Student: How does a nanobody grip a largely helical surface where charged, polar and greasy side chains sit side by side? That is the problem posed by this site on a DUF1428 domain-containing protein from Bacillaceae.

The target sequence is: MAHLLVYLYKIKPEAKEKFLEISAKTNKKFQEYGGVTEQIFKLSPSSKNYGISLIPEKLDVKEDEELWIGLLHFQSEEHVRITMEDFDSDKEVNELLNEFVAHVAPLDHILFGEFVSEHTTIKR

The starting nanobody is: QVQLVESGGGLVQAGGSLRLSCAASGSNLIFLQRGWYRQAPGKQRELVAAIPGNGAIEYADSVKGRFTLSRDNAKNTVYLQMNSLKPEDTAVYYCNVEGFLSYWGQGTQVTVSS

Here is the predicted structure of the unmutated complex.
Amino acid sequence: MAHLLVYLYKIKPEAKEKFLEISAKTNKKFQEYGGVTEQIFKLSPSSKNYGISLIPEKLDVKEDEELWIGLLHFQSEEHVRITMEDFDSDKEVNELLNEFVAHVAPLDHILFGEFVSEHTTIKR
Amino acid sequence: QVQLVESGGGLVQAGGSLRLSCAASGSNLIFLQRGWYRQAPGKQRELVAAIPGNGAIEYADSVKGRFTLSRDNAKNTVYLQMNSLKPEDTAVYYCNVEGFLSYWGQGTQVTVSS
């Protein structure tokens, strides 16, 4: 079953350049270890709400913060395990993540969820 | 790869003290959540104490005021100071580190005699 790792980042605008710089470097490592890329998107300042609750309110995103999403798509649980085992033990990655927490966003400004695809057959 | 080595277990009389150590190697992520769990014979593994990289240390109710968790980031090590030990503290104590994966040590035996 496919696995989708979702990260939500609450960061200040002045940290945007550092956020993207670190993300580019960690993505080289994701490519190396698992052939995957964390796709990064900034929450649009759009007023569209589609008649439902907005994410920033539910996540207590402050007026001086931006919300970003990172998406990592894996083919299986094993694909996640193999990739992340190498990622966790890479000293360069470790230093980048320590720098991220120190200068971009503290841990309590990062939310994580791992989603698993339910197997469905769609006939066309 | 990430490895955890526990030390400091042993036999001690009730009311005594022990200090457990858990040294991590293969990773220098100083912000990772670290903790100690214990498992007595015939019981489920339970949380004893956890220190997140950013946030308050959590203790099981049964050990509050008696156990103190601390960390030394320069040595990539966490310590569990265990005071006023009781026979019900007898268990195998396991170190845990939460990276992108969950990592566990091999366990160290603590035996508290009455």
């Amino acid at each position: 079953m496919a696995h989708l790792l979702v990260y939500l980042y609450k960061i200040k605008p002045e940290a945007k350049e550092k956020f993207l710089e670190i993300s580019a470097k960690t993505n080289k490592k994701f490519q190396e270890y698992g052939g995957v890329t964390e796709q990064i998107f900034k929450l649009s300042p759009s007023s569209k709400n589609y008649g439902i609750s907005l994410i920033p309110e539910k996540l207590d995103v402050k007026e001086d913060e931006e919300l970003w999403i990172g998406l990592l798509h894996f083919q299986s649980e094993e694909h996640v395990r193999i990739t992340m085992e190498d990622f966790d033990s890479d000293k360069e990655v470790n230093e980048l993540l320590n720098e991220f927490v120190a200068h971009v966003a503290p841990l309590d400004h990062i939310l994580f969820g791992e989603f698993v695809s339910e197997h469905t057959t769609i006939k066309r | 790869q990430v490895q955890l080595v526990e030390s400091g277990g042993g036999l001690v009389q009730a009311g005594g003290s022990l200090r457990l150590s858990c040294a991590a190697s293969g990773s220098n992520l100083i912000f990772l959540q670290r903790g100690w769990y214990r498992q007595a014979p015939g019981k489920q593994r339970e949380l004893v104490a956890a220190i997140p990289g950013n946030g308050a240390i959590e203790y099981a109710d049964s050990v509050k005021g008696r156990f103190t968790l601390s960390r030394d980031n320069a040595k990539n090590t966490v310590y569990l100071q265990m005071n006023s030990l009781k026979p019900e503290d007898t268990a195998v104590y396991y170190c845990n580190v939460e990276g992108f994966l969950s990592y566990w040590g091999q366990g160290t035996q603590v035996t508290v005699s009455s």

Tutor: It has to cover nonpolar groups while finding partners for any polar groups it takes out of water. All the structures and outcomes here are computed predictions, untested by experiment. Numbering runs sequentially along each chain, not by an antibody scheme, and each candidate is made from the best binder so far, the parent.

Student: What does I30→F do in the binder's CDR1 loop?

Tutor: Predicted affinity is about the same, so the parent stays. Phenylalanine offers a broader nonpolar face than isoleucine, but neither design can be placed reliably on the target, leaving no contacts to compare.

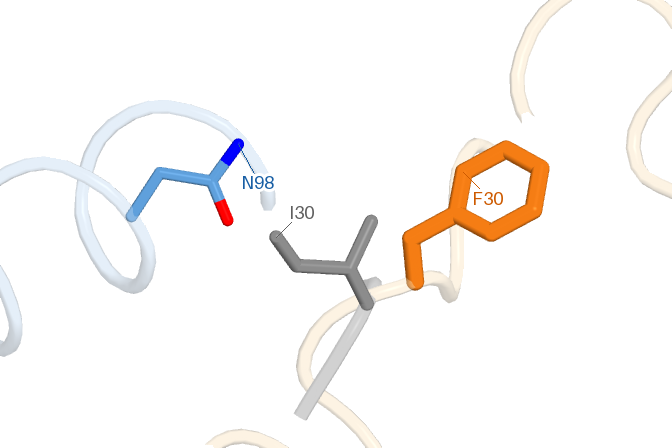
I30→F is shown with target N98, with the old side chain gray, the new one orange and the target residue blue. Only one of the repeated predictions is pictured each time, with dashes for its possible hydrogen bonds; a bond that most other predictions lack is treated as absent in the text.

Student: And L29→N, next door?

Tutor: It comes out roughly level in the prediction and is not kept. A polar amide replaces a greasy side chain, and the binding mode remains uncertain.

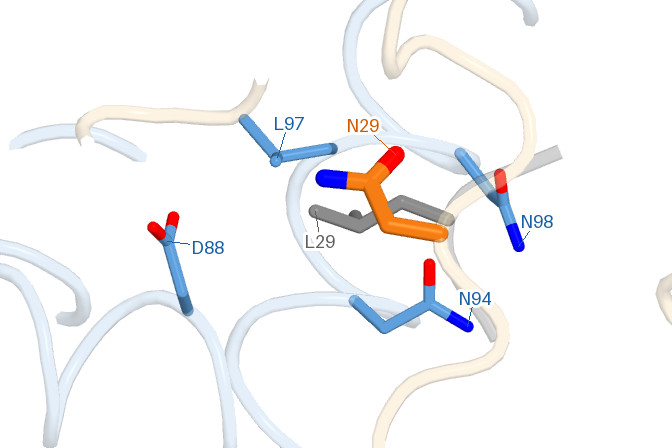
L29→N is shown with target D88, N94, L97 and N98.

Student: What about F31→I + G99→T, in CDR1 and CDR3?

Tutor: The pair is predicted to destabilize the complex. One change removes a ring and the other restricts a flexible backbone, but with no dependable structure, neither can be singled out.

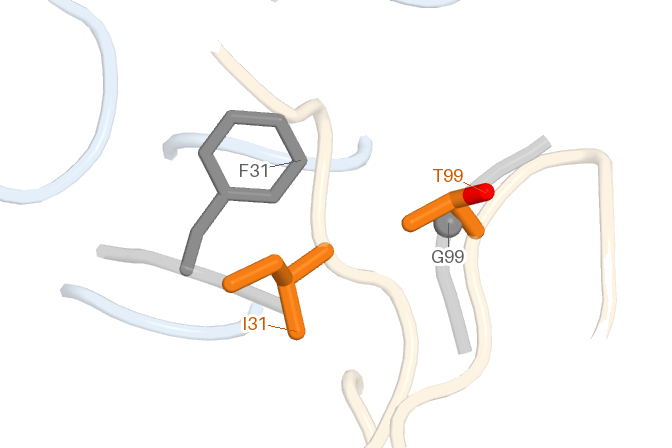
F31→I + G99→T is shown with the old binder laid onto the new pose and no target residue near enough to draw.

Student: How does F100→R in CDR3 fare?

Tutor: Predicted affinity falls. An aromatic ring gives way to a flexible cation, though both models are too uncertain to show why that matters.

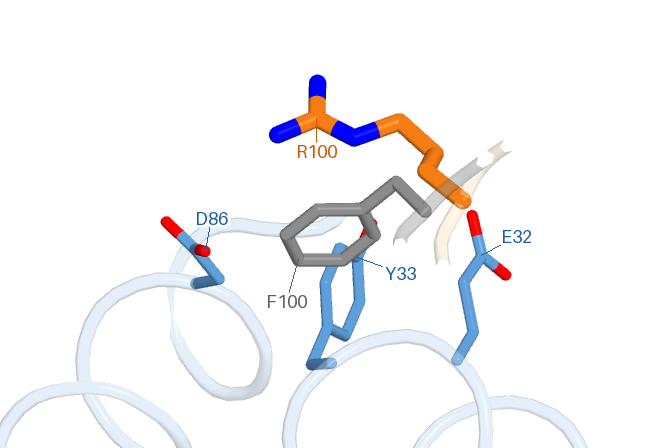
F100→R is shown with target E32, Y33 and D86, the old binder overlaid on the new pose.

Student: And L101→K, one residue along?

Tutor: This candidate comes out behind in the prediction. Lysine is costlier to bury than leucine, but there are no trustworthy contacts to support that explanation.

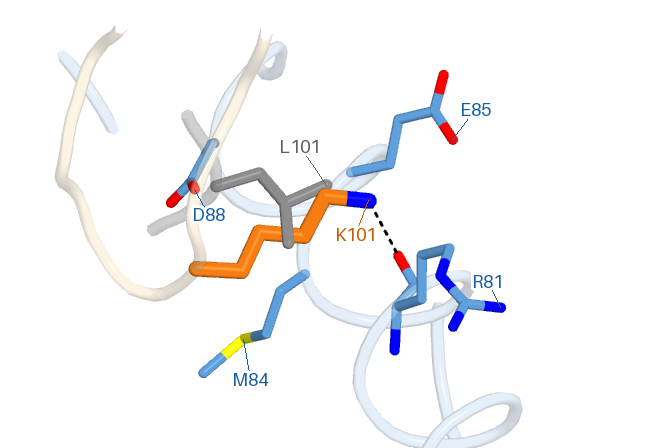
L101→K is shown with target R81, M84, E85 and D88.

Student: What happens with L29→D?

Tutor: It is predicted to bind more tightly and becomes the parent. The binder now settles into a defined position, with its D29 just grazing target N94. Since the similarly sized asparagine makes no difference, the negative charge may matter, though so faint a contact does not explain the gain.

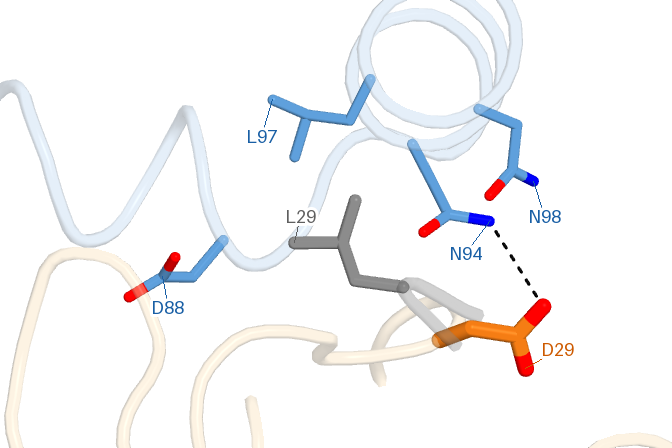
L29→D is shown with target D88, N94, L97 and N98.

Student: With D29 in place, what does F100→M do?

Tutor: Predicted affinity drops. The parent's F100 rests against target M84, F87, D88 and L97, and its backbone hydrogen-bonds to D88. With methionine, the placement becomes uncertain. Both residues are hydrophobic, so the ring's rigid shape probably counts too.

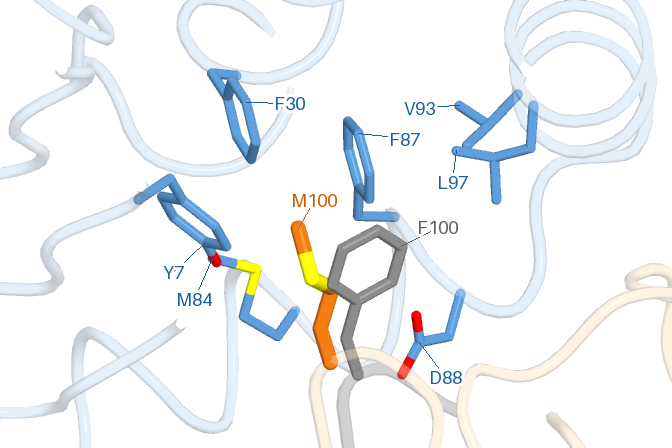
F100→M is shown with target residues including M84, F87, D88 and L97.

Student: And D29→N + F100→Y?

Tutor: Together they are predicted to destabilize the complex. The binder loses its charge beside target N94 and adds a hydroxyl to the ring that lies against target M84, F87 and L97 in the parent. No clear binding mode remains, and either change could be responsible.

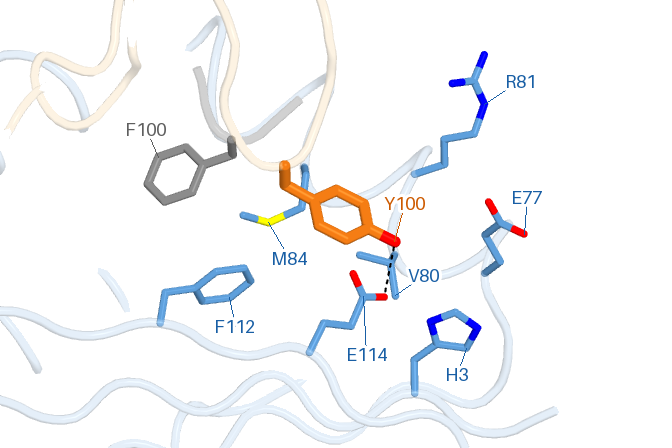
The F100→Y change is shown with target residues including V80, R81, M84 and F112.

Student: What about N28→T + I30→F in CDR1?

Tutor: Predicted affinity rises sharply, and both changes carry forward. In the old parent, N28 hydrogen-bonds to the backbone of target D90 and leans on target N94, while I30 has no consistent partner. Now T28 bonds to the backbone of target D88 through both its hydroxyl and its own backbone, which also bonds to target N94. F30 lies against target N94, L97, N98 and L107.

Nearby, binder S27 and the D29 backbone gain hydrogen bonds to target N94, and D29 forms a salt bridge with target K91. The whole loop seems better seated. I30→F alone is neutral in the starting design, but that background differs, so the credit stays with the pair.

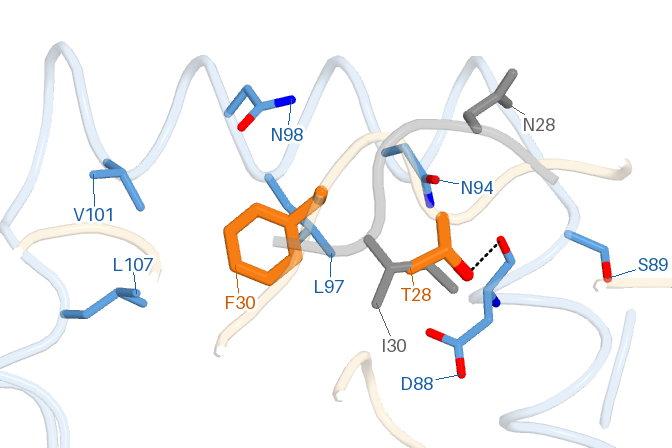
N28→T + I30→F is shown with target residues including D88, N94, L97, N98 and L107.

Student: How does D29→L + L101→W compare with that parent?

Tutor: It comes out far behind in the prediction, with no reliable placement. Leucine cannot keep the salt bridge to target K91. Tryptophan may be too bulky where binder L101 fits against target R81, M84 and E85 and bonds through its backbone to D88. The two effects cannot be separated here.

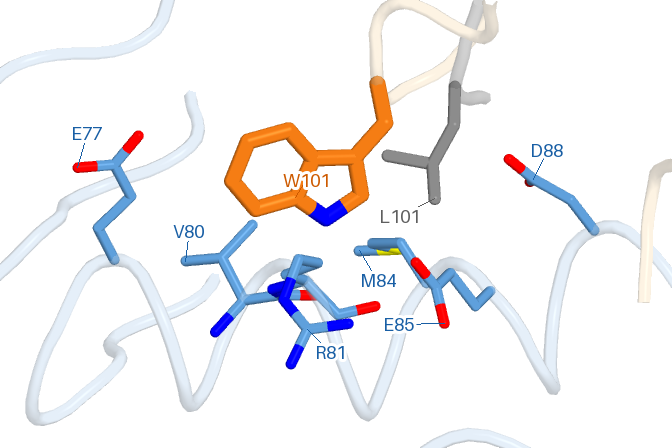
The L101→W change is shown with target residues including R81, M84, E85 and D88.

Student: What does G99→Q do?

Tutor: The candidate is predicted to bind more weakly. Glycine only brushes target D88, whereas glutamine presses against it and hydrogen-bonds to its backbone and to target N94. However, binder S27 and T28 lose their bonds to that same backbone. The new side chain appears to compete with CDR1 for a partner.

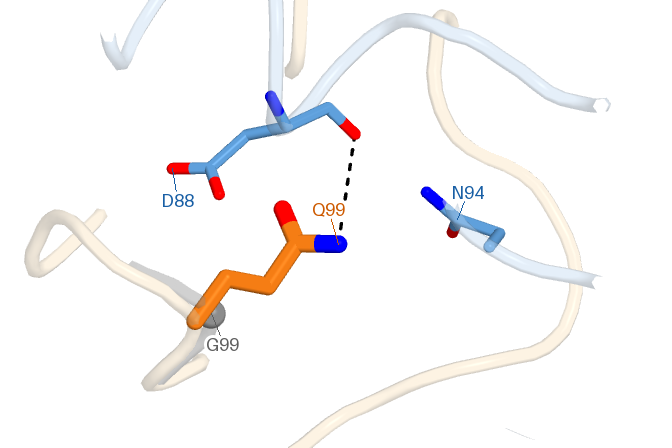
G99→Q is shown with target D88 and N94.

Student: And L101→F?

Tutor: Predicted affinity falls steeply. Phenylalanine keeps leucine's contacts with target R81, M84, E85 and D88, and binder F100 even reaches target L5, V80 and F112. Yet binder S27 loses its hydrogen bonds to target D88 and N94, and T28 loses its backbone pairing with D88. The larger ring may shift the binder at CDR1's expense.

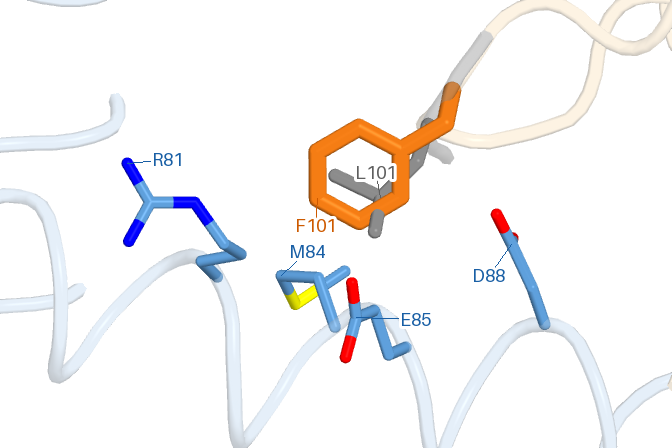
L101→F is shown with target R81, M84, E85 and D88.

Student: What about G26→Y, at the start of CDR1?

Tutor: It is predicted to destabilize the complex greatly. Glycine skims target D88 and S89. Tyrosine rests on S89, but binder S27 loses its own contact there, along with its hydrogen bonds to target D88 and N94. The loop may need glycine's smallness or flexibility.

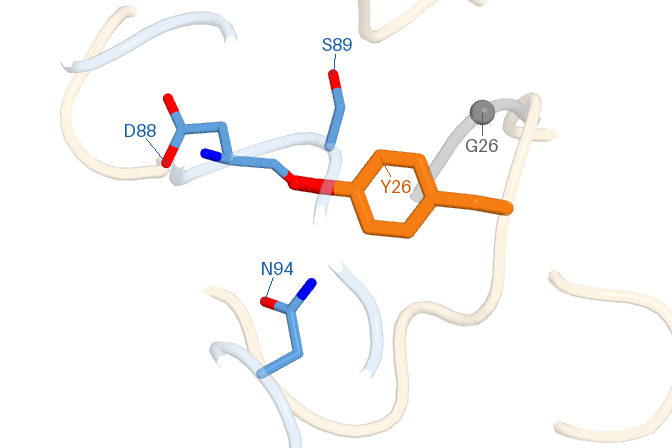
G26→Y is shown with target D88, S89 and N94.

Student: How does F100→Y fare on its own?

Tutor: This candidate is predicted to bind much more weakly. Tyrosine keeps the contacts with target M84 and D88 but loses F87 and L97, suggesting that its hydroxyl suits this greasy patch poorly. Elsewhere, binder T28 loses its bond to target N94, D29 its salt bridge, and N54 its contact with target L107.

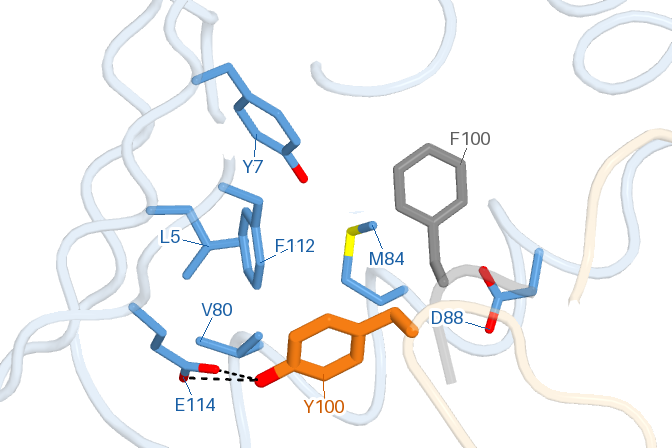
F100→Y is shown with target residues including Y7, M84, D88 and F112.

Student: And Y103→R, in CDR3?

Tutor: It lands far behind the parent in the prediction. Tyrosine both lies against target D88 and hydrogen-bonds to it. Arginine could in principle pair with that acid, but the model finds no convincing arrangement. Opposite charge apparently cannot replace a well-placed ring and hydroxyl.

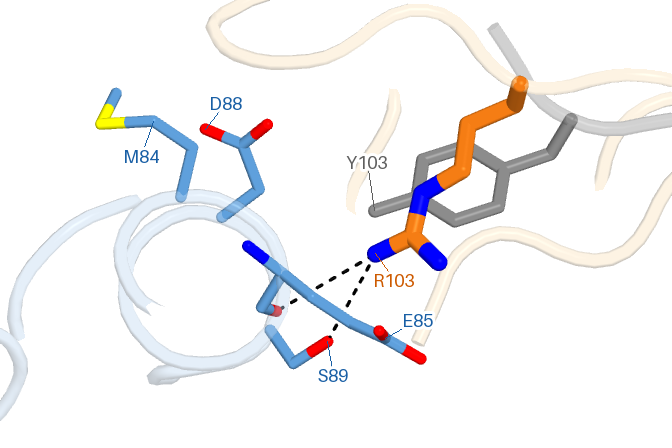
Y103→R is shown with target M84, E85, D88 and S89.

Student: What about T28→D + N54→D, in CDR1 and CDR2?

Tutor: Predicted affinity drops a long way. Binder D28 keeps the backbone bond to target N94 but loses threonine's bonds to target D88, plausibly in part because a carboxylate cannot donate a hydrogen bond. Where binder N54 rests on target L107, D54 hardly reaches L107 and D108. The salt bridge and binder F30's contact with target N98 also go, although binder Q1 gains a backbone bond to target S89. Repulsion from the target's acids may contribute, but neither change is isolated.

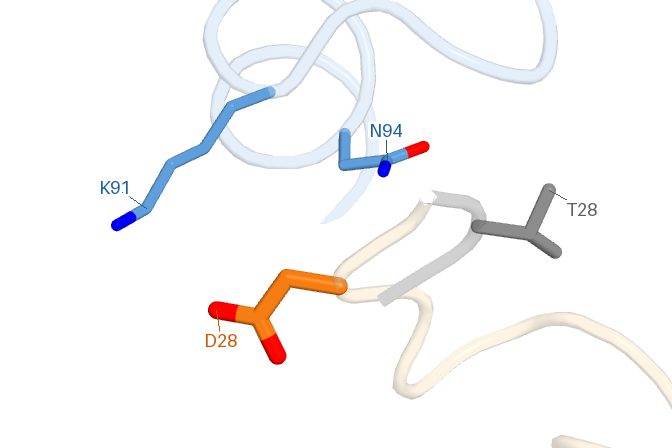
The T28→D change is shown with target K91 and N94, the old binder overlaid on the new pose.

Student: And T28→N + D29→S?

Tutor: The pair is predicted to destabilize the complex severely. Binder N28 merely grazes target N94, giving up threonine's hydrogen bonds. S29 bonds to target N94 and the D88 backbone, but the salt bridge disappears, as does binder S27's bond to N94. This fits an important role for T28 without proving it.

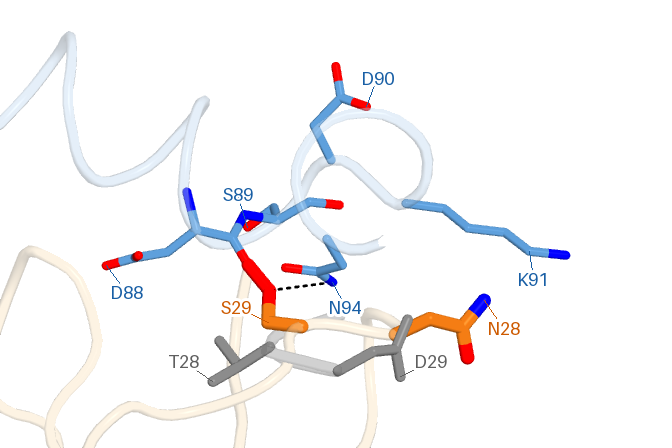
T28→N + D29→S is shown with target D88, S89, D90, K91 and N94.

Student: What does L32→F do in CDR1?

Tutor: It is predicted to stabilize the complex and is kept. Both side chains sit against target L107. The ring may cover that leucine more fully, though no new partner accounts for the gain.

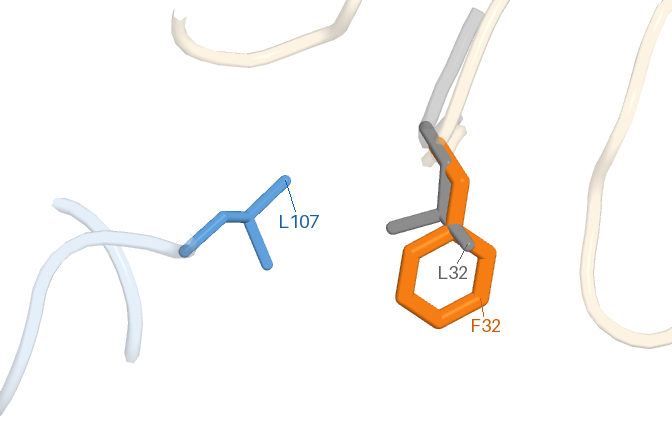
L32→F is shown with target L107.

Student: Which design is best overall?

Tutor: The one carrying N28→T + L29→D + I30→F + L32→F. It is predicted to bind far more tightly than the start, with a confidently modelled interface.

Its sequence is: QVQLVESGGGLVQAGGSLRLSCAASGSTDFFFQRGWYRQAPGKQRELVAAIPGNGAIEYADSVKGRFTLSRDNAKNTVYLQMNSLKPEDTAVYYCNVEGFLSYWGQGTQVTVSS

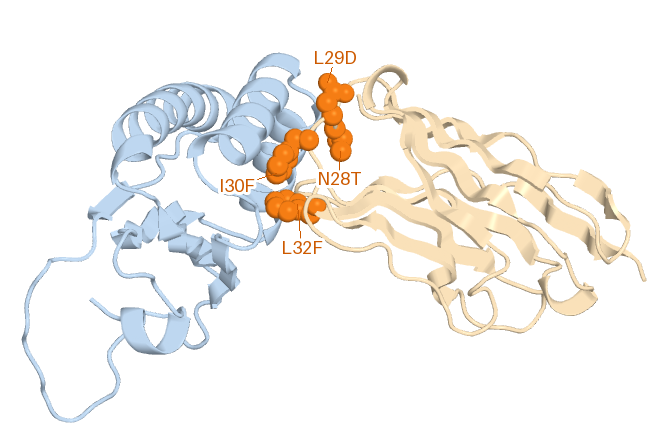
The final complex is shown with the target pale blue, the binder pale orange and the changed side chains as orange spheres.

Student: So what does this target want from a binder?

Tutor: The predictions favor hydrogen bonds centred on target D88 and N94, flanked by hydrophobic packing. In CDR1, that means small hydroxyl-bearing residues at 27 and 28, with the backbone of 28 through 30 bonding to target N94. Aspartate is favored at 29, although its salt bridge to target K91 is absent from the final model. Phenylalanine at 30 covers target L97 and L107, and binder F32 and N54 also meet L107.

In CDR3, they favor phenylalanine at 100 against target M84, F87 and L97, leucine at 101 against target R81, M84 and E85, and tyrosine at 103 bonding to target D88. They argue against bulk at 26 and 99, polar or flexible replacements at 100, rings or lysine at 101, arginine at 103, and acids added together at 28 and 54. Above all, they disfavor new contacts that cost CDR1 its hydrogen bonds to target D88 and N94.